The target is the expansin-like CBD domain of Expansin-A12 from Arabidopsis thaliana.

Target sequence: NFNMVMISNVGGGGSVRSVAVRGSKGKTWLQMTRNWGANWQSSGDLRGQRLSFKVTLTDSKTQTFLNVVPSSWWFGQTFSS

Starting minibinder: MSRTYTIPVFIAFKLSPDAPPSDAGYVSGTVEVSEDDSLEEIERKIEAAREELIEKVREKGANPDDAIFIVLNPFN

Folding the sequences together gives this model.
Amino acid sequence: NFNMVMISNVGGGGSVRSVAVRGSKGKTWLQMTRNWGANWQSSGDLRGQRLSFKVTLTDSKTQTFLNVVPSSWWFGQTFSS
Amino acid sequence: MSRTYTIPVFIAFKLSPDAPPSDAGYVSGTVEVSEDDSLEEIERKIEAAREELIEKVREKGANPDDAIFIVLNPFN
């Protein structure tokens, strides 16, 4: 049900090889599936949870960012006219 | 009257090269896109938001070269 995100390296030194996500209610990292380009998806419902990301670059270096997306992230879909 | 969507965007960064994962920080923003926007316009808006967030990372004294840019619910 979730979840497509675009993840890219800001510095541009390497491309993103893999991405895992973890919600704040769980203990398990969920390996995301690359959809196309820089777009990644996972199954499961992470709405209402803070999100952590583990990113591995093409040089095999891995960086982990805990709780960097606040739990209200899914409320960002707003219509106006 | 076109409909608009709000896309949350973030840059996650480390405060130093040796910082543990719990010491990650973030800056946040939003991108408002219209159902009438072309793909090129949407890409331009996202890139502008990225540049603004990079400046916020620098203002916090962090190195954006070690950071990741996160766009939630992107579309194509």
């Amino acid at each position: 049900n979730f979840n497509m995100v675009m993840i890219s390296n800001v510095g541009g030194g390497g491309s993103v090889r893999s991405v895992a996500v973890r919600g704040s209610k769980g203990k398990t990292w969920l390996q995301m599936t690359r959809n196309w380009g820089a777009n990644w998806q996972s199954s499961g419902d992470l709405r209402g949870q803070r999100l952590s990301f583990k990113v591995t670059l093409t040089d095999s270096k891995t960086q982990t960012f805990l709780n960097v997306v606040p739990s209200s992230w899914w409320f960002g879909q707003t219509f106006s006219s | 009257m076109s409909r608009t969507y709000t896309i949350p965007v973030f840059i996650a960064f480390k405060l130093s090269p040796d910082a543990p994962p719990s010491d990650a920080g973030y800056v946040s923003g939003t991108v408002e896109v219209s159902e009438d926007d072309s793909l090129e316009e949407i890409e331009r808006k996202i890139e502008a938001a990225r540049e603004e967030l990079i400046e916020k990372v620098r203002e916090k004294g962090a190195n954006p070269d070690d950071a990741i840019f996160i766009v939630l619910n992107p579309f194509n």

All structures and binding outcomes here are computed predictions, and none has been measured.

What does S2K/G25K/Y26S do to the starting binder?

Result: Predicted affinity is higher, and this design becomes the current lead. In the binder's second strand, Tyr26 lay against target Val68 and Pro70; the smaller serine keeps the Val68 contact and hydrogen-bonds to its backbone. Binder positions 2 and 25 only graze the target. The new bond may help, but no swap is isolated.

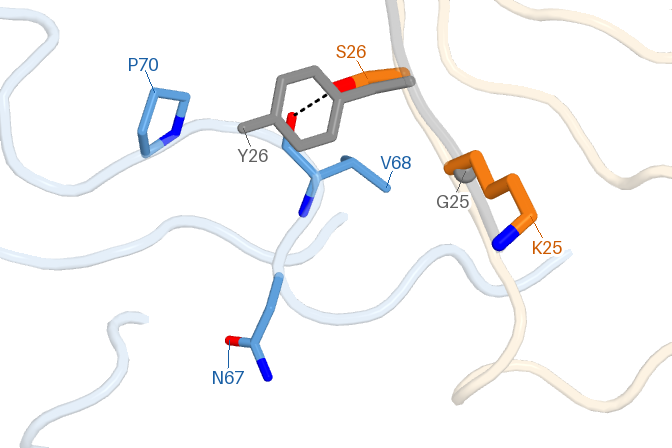
Y26S and G25K near target Asn67, Val68 and Pro70, with old side chains gray, new ones orange and target residues blue. Throughout, dashed lines are the polar contacts of just the one model drawn; only those that persist from model to model count as bonds in the text.

How does M1G/S22E/E52K/D66Y fare?

Result: It ranks slightly higher and takes the lead. Glycine gives up most of binder Met1's contact with target Ser81. Binder loop positions 22 and 66 stay at the fringe, and helix position 52 makes no lasting contact, so the gain is unexplained.

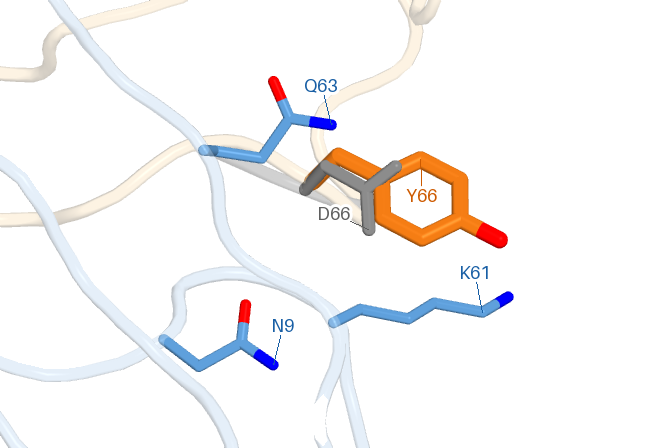
D66Y near target Asn9, Lys61 and Gln63.

What follows from I11M/E32V?

Result: The modelled interaction gets slightly stronger, and both swaps are kept. In the binder's first strand, Met11 rests on target Val10 as isoleucine did, while position 32 stays off the interface. Flexible methionine may fit the valine better, though it is not tested alone.

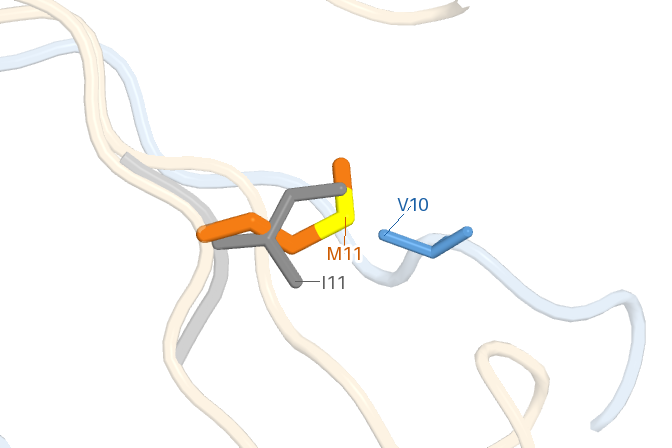
I11M beside target Val10.

Does G1S/T4H/S26Y/N73V change anything?

Result: Predicted affinity is about the same, so the current lead stays. Binder Ser1 hydrogen-bonds to target Ser80, and binder His4 to target Phe79 and Ser81. Binder Val73 lies along target Met4 to Met6, where asparagine only brushed Met4. The restored Tyr26 trades its bond to target Val68 for contact with Pro70. The extra contacts bring no net benefit.

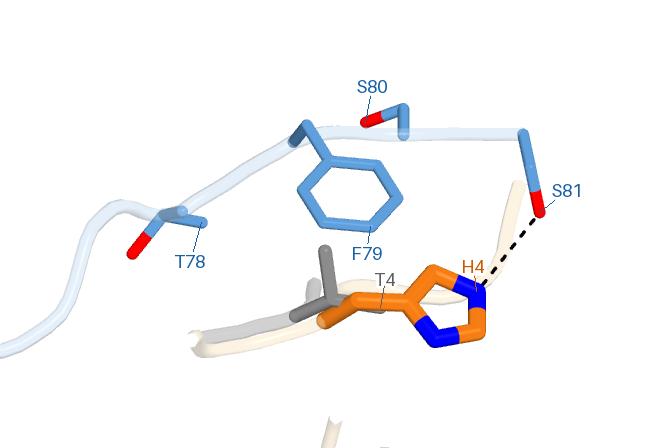
T4H with target Thr78, Phe79, Ser80 and Ser81.

What about S26T alone?

Result: The design ranks level with the current lead and is not kept. Threonine, like serine, offers a hydroxyl, touches target Val68 and bonds to its backbone, which may explain why either serves.

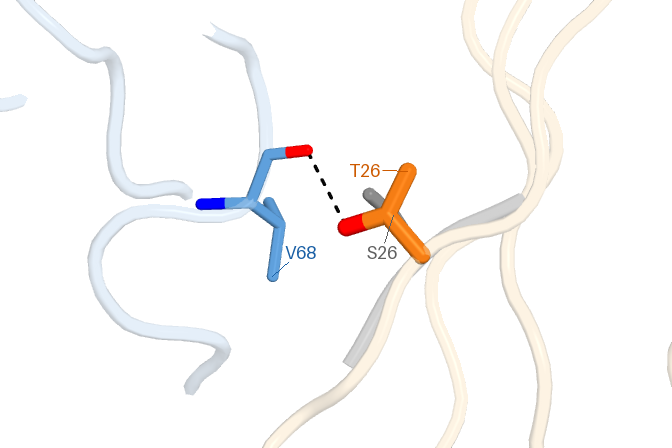
S26T beside target Val68.

What is the effect of R3K?

Result: The modelled interaction holds steady, and the current lead remains. Arg3, in the binder's opening loop, shared a backbone hydrogen bond with target Ser80, whereas lysine has no stable contact. That bond appears dispensable or easily offset.

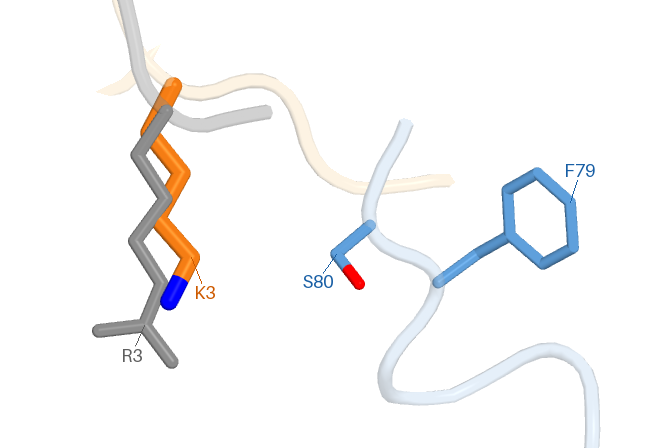
R3K near target Phe79 and Ser80.

How does P21L/I70Y/V71Y compare?

Result: Predicted affinity is far lower, and the swaps are dropped. Binder loop residue 21 still touches target Thr64 and Leu66 but loses its backbone bond to Leu66. In the binder's third strand, Tyr70 keeps isoleucine's contacts with target Ile7 and Phe53 and reaches Val68 and Val69, while binder Tyr71 stays on target Met6. Binder Phe10 loses target Val69 and Pro70, perhaps crowded out by the ring at 70, although any of the swaps could be responsible.

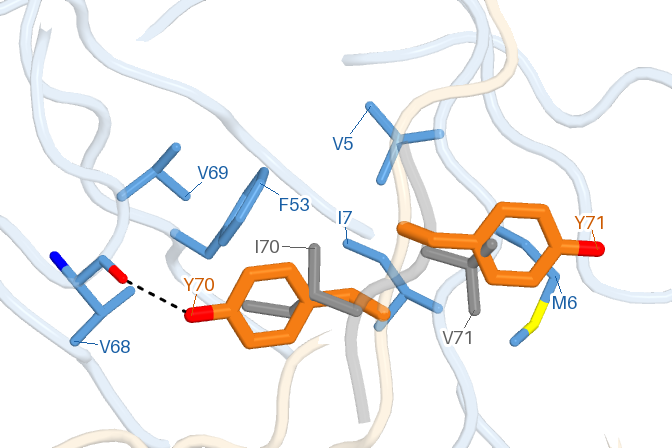
I70Y and V71Y with target Met6, Ile7, Phe53, Val68 and Val69.

What happens with P21W/R50Q/A67M?

Result: The modelled interaction gets much weaker, so the current lead stands. Binder Trp21 keeps proline's contacts and adds target Arg22 and Trp29. In the binder's helix, Gln50 loses arginine's bond to the backbone of target Val10, while binder Met67 holds that valine as alanine did. Binder Lys14 comes away from target Phe65. Extra bulk at 21 or 67 may disturb the fit.

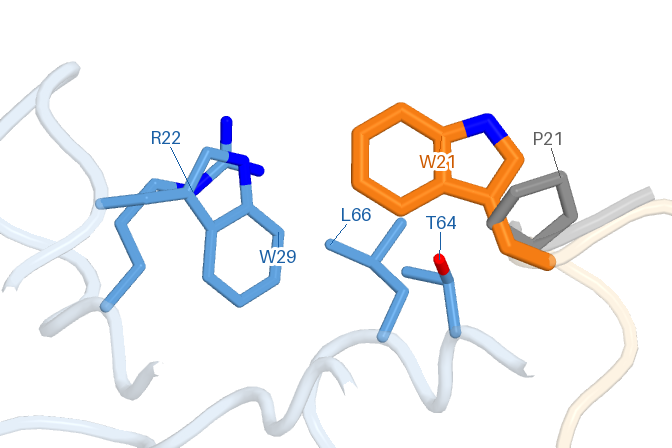
P21W among target Arg22, Trp29, Thr64 and Leu66.

Where does F69Y rank?

Result: It ranks slightly higher and becomes the current lead. Either residue joins the binder's third strand to target Ser8 through a backbone hydrogen bond. The added hydroxyl finds no clear target partner, leaving the small gain unexplained.

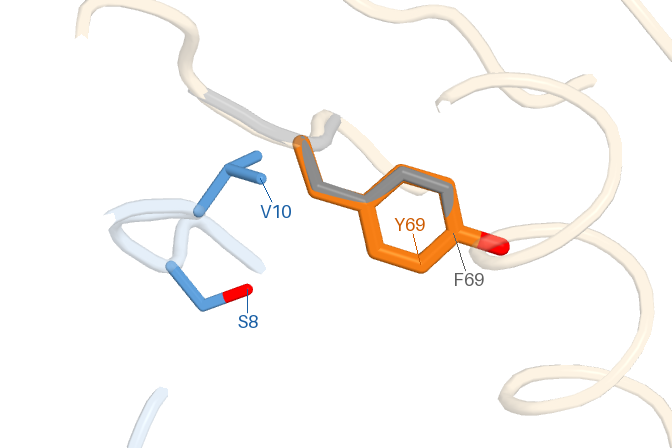
F69Y near target Ser8 and Val10.

What does R50A/P74S do?

Result: Predicted affinity hardly moves, and neither swap is kept. Binder Ala50 loses arginine's hydrogen bond and packing with target Val10. In the binder's tail, Ser74 bonds to target Gln77, which proline only skimmed. Either Arg50 contributes little or new bonds make up for it.

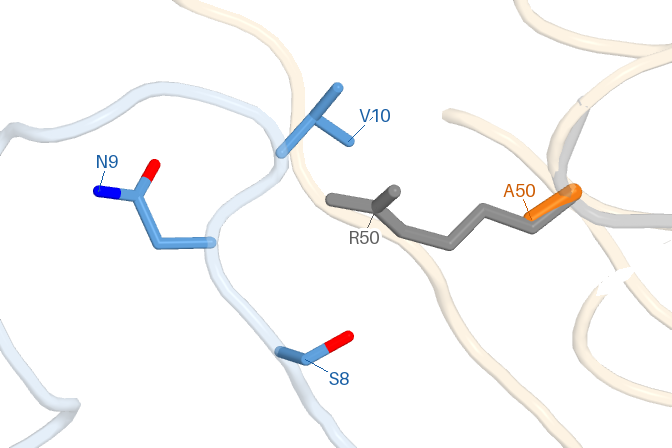
R50A near target Ser8, Asn9 and Val10.

And R50K/Y69F?

Result: The design roughly ties with the current lead, which stays. Binder Lys50 keeps the positive charge but not the hold on target Val10, and binder Phe69 keeps the backbone bond to target Ser8. Again, Arg50 seems replaceable.

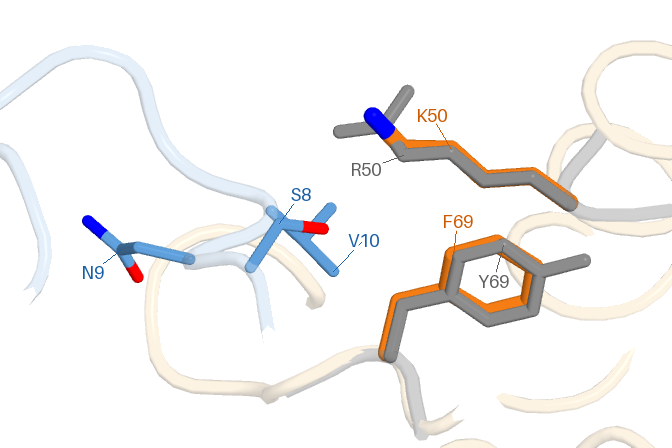
Y69F and R50K near target Ser8, Asn9 and Val10.

How does the binder respond to A24I?

Result: This swap is expected to reduce affinity sharply and is discarded. Binder loop residue Ala24 sat against target Phe65; isoleucine touches Val68 too. However, binder Lys14 loses its contacts with target Thr64 and Phe65, and binder Pro21 its backbone bond to target Leu66. The larger, branched side chain probably wedges the loop away from the target.

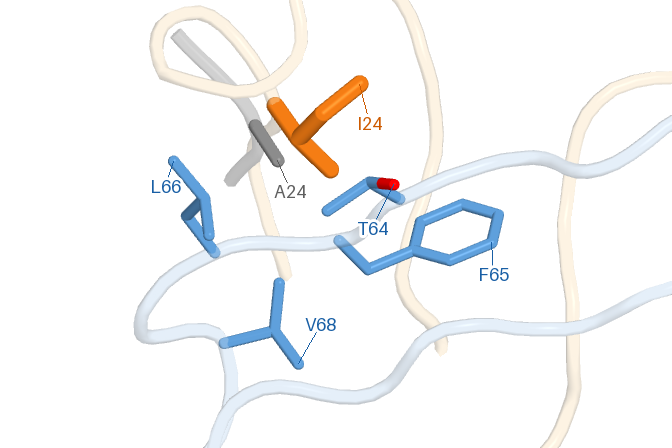
A24I with target Thr64, Phe65, Leu66 and Val68.

What comes of G29A?

Result: The modelled interaction gets stronger, making this design the current lead. Position 29, in the binder's second strand, has no lasting target contact before or after, though binder Phe75 now meets target Trp36. Alanine restricts the backbone more than glycine and may act indirectly by steadying the strand.

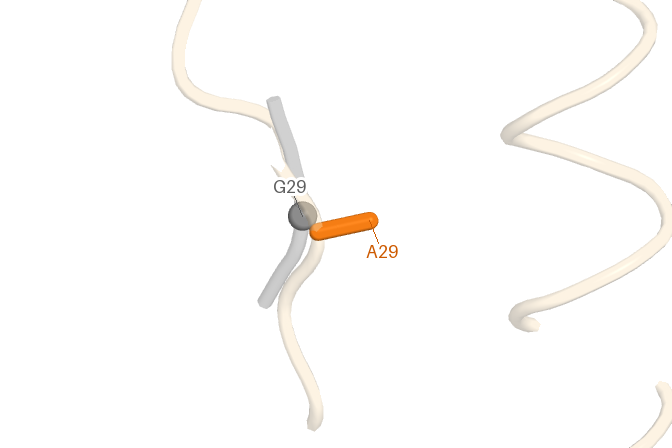
G29A, with no target residue close enough to be drawn.

What does Y69F do by itself in this background?

Result: Predicted affinity is essentially unchanged, and the binder keeps Tyr69. The backbone bond to target Ser8 persists with either ring, so any advantage from the hydroxyl looks marginal.

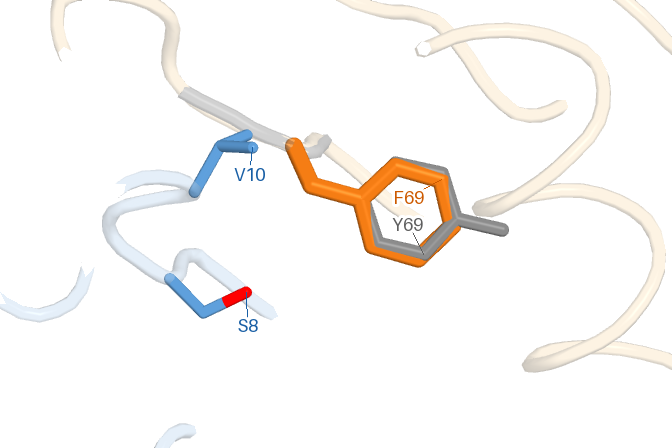
Y69F near target Ser8 and Val10.

How does P8Y/F10L turn out?

Result: It ranks about the same and is set aside. In the binder's first strand, Tyr8 covers target Val69, Pro70 and Trp73, where proline only brushed Trp73. Binder Leu10 touches target Val68 and Val69 but gives up phenylalanine's contact with Pro70. One ring may be standing in for the other.

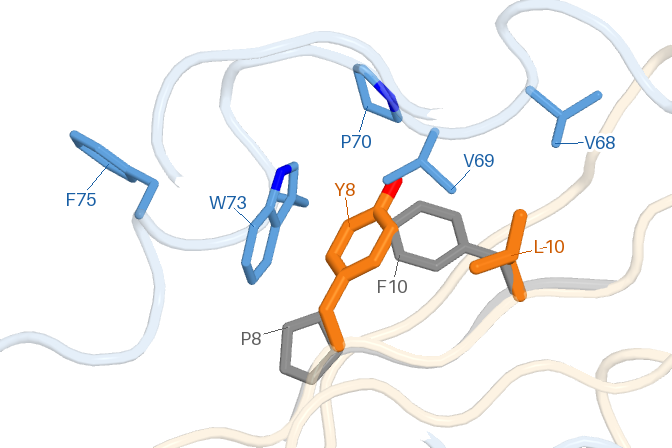
F10L and P8Y with target Val68, Val69, Pro70 and Trp73.

What is the outcome of M11V/P21Q?

Result: Predicted affinity is lower, and the current lead holds. Binder Val11 still meets target Val10, and binder Gln21 keeps proline's contacts with target Thr64 and Leu66. Elsewhere, binder Lys14 and Asn73 lose their bonds to target Thr64 and Met4, respectively. Losing proline's rigidity may matter, but the swaps are not separated.

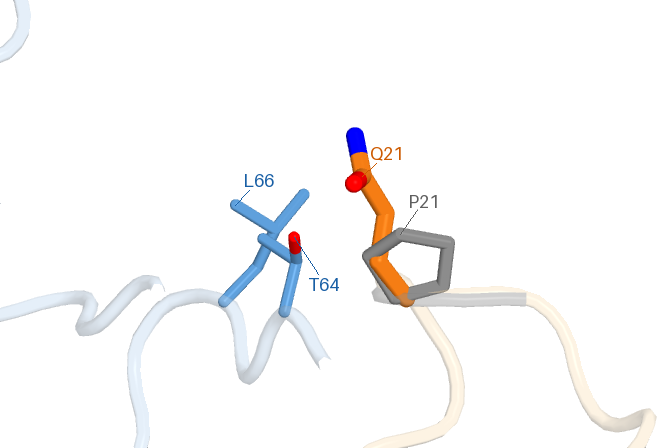
P21Q beside target Thr64 and Leu66.

What about E22G/V71A?

Result: The modelled interaction gets weaker, and both swaps are dropped. Binder position 22 still only grazes target Leu66, and binder Ala71 retains valine's backbone bond and contact with target Met6. Alanine may bury less of that methionine, or glycine may loosen the loop.

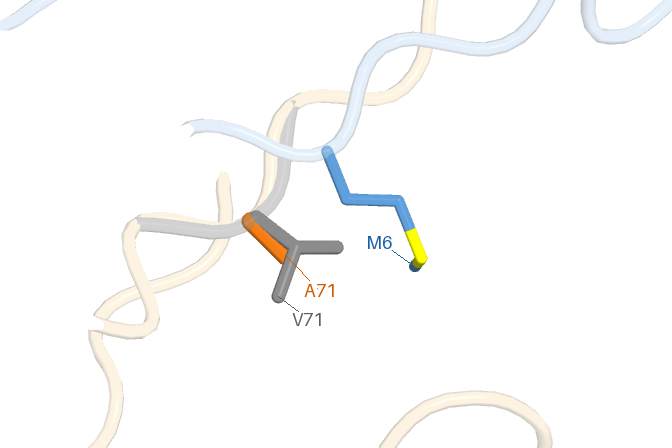
V71A beside target Met6.

How does R3H/I54E/P64D/V71Y fare?

Result: It ranks far lower and is not adopted. Binder His3 and Tyr71 keep the earlier contacts with target Thr78 and Met6, respectively. In the binder's helix, Glu54 replaces isoleucine against target Val10, and binder loop residue Asp64 now presses on the same valine, while binder Arg50 lets go of it. Carboxylates beside a nonpolar side chain are plausibly costly, though Tyr71 may share the blame.

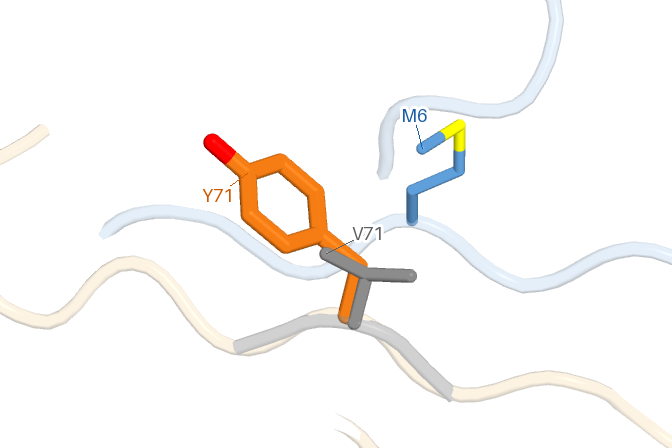
V71Y beside target Met6.

The best design overall is the one completed by G29A, with far higher predicted affinity than the start. It carries M1G/S2K/I11M/S22E/G25K/Y26S/G29A/E32V/E52K/D66Y/F69Y.

Final sequence: GKRTYTIPVFMAFKLSPDAPPEDAKSVSATVVVSEDDSLEEIERKIEAAREKLIEKVREKGANPDYAIYIVLNPFN

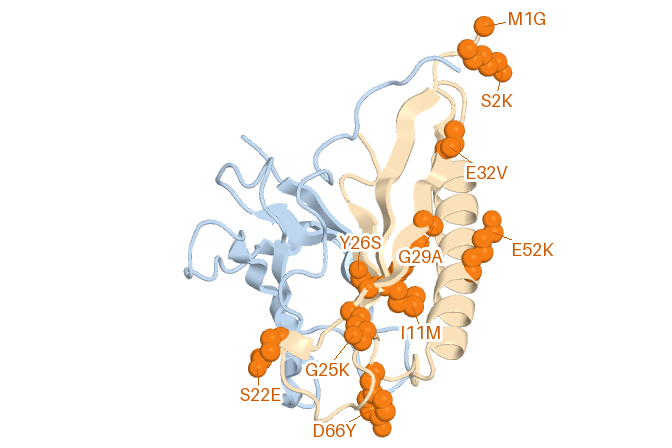
The whole final complex, with the target pale blue, the binder pale orange and side chains that differ from the start as orange spheres.

What does this target want from a binder?

The predictions favor a binder strand whose backbone, at positions 67, 69, 71 and 73, pairs with target Val10, Ser8, Met6 and Met4. Between these, aliphatic side chains cover nonpolar target surface: binder Ile68 on target Val55 and Phe65, Ile70 on target Ile7 and Phe53, and Leu72 on target Val5 and Trp73. Binder Met11, Ile54 and Ala67 give target Val10 nonpolar surroundings, and an aromatic ring at binder position 10 or 8 covers target Val69 and Pro70.

Along target Thr64 to Val68, the models favor the binder's rigid Pro21 and small Ala24, with Lys14 resting on target Phe65. Serine or threonine suits binder position 26, though neither is shown to beat tyrosine on its own. Away from the interface, alanine is preferred to glycine at 29, while binder positions 3 and 50 tolerate some change.

The clearest thing to avoid is bulk at binder position 24. Designs with several swaps also argue, less directly, against replacing Pro21, putting tyrosine at 70 or 71, shrinking Val71, or placing acidic residues beside target Val10. Added contacts alone do not reliably raise predicted affinity, especially when existing ones are displaced.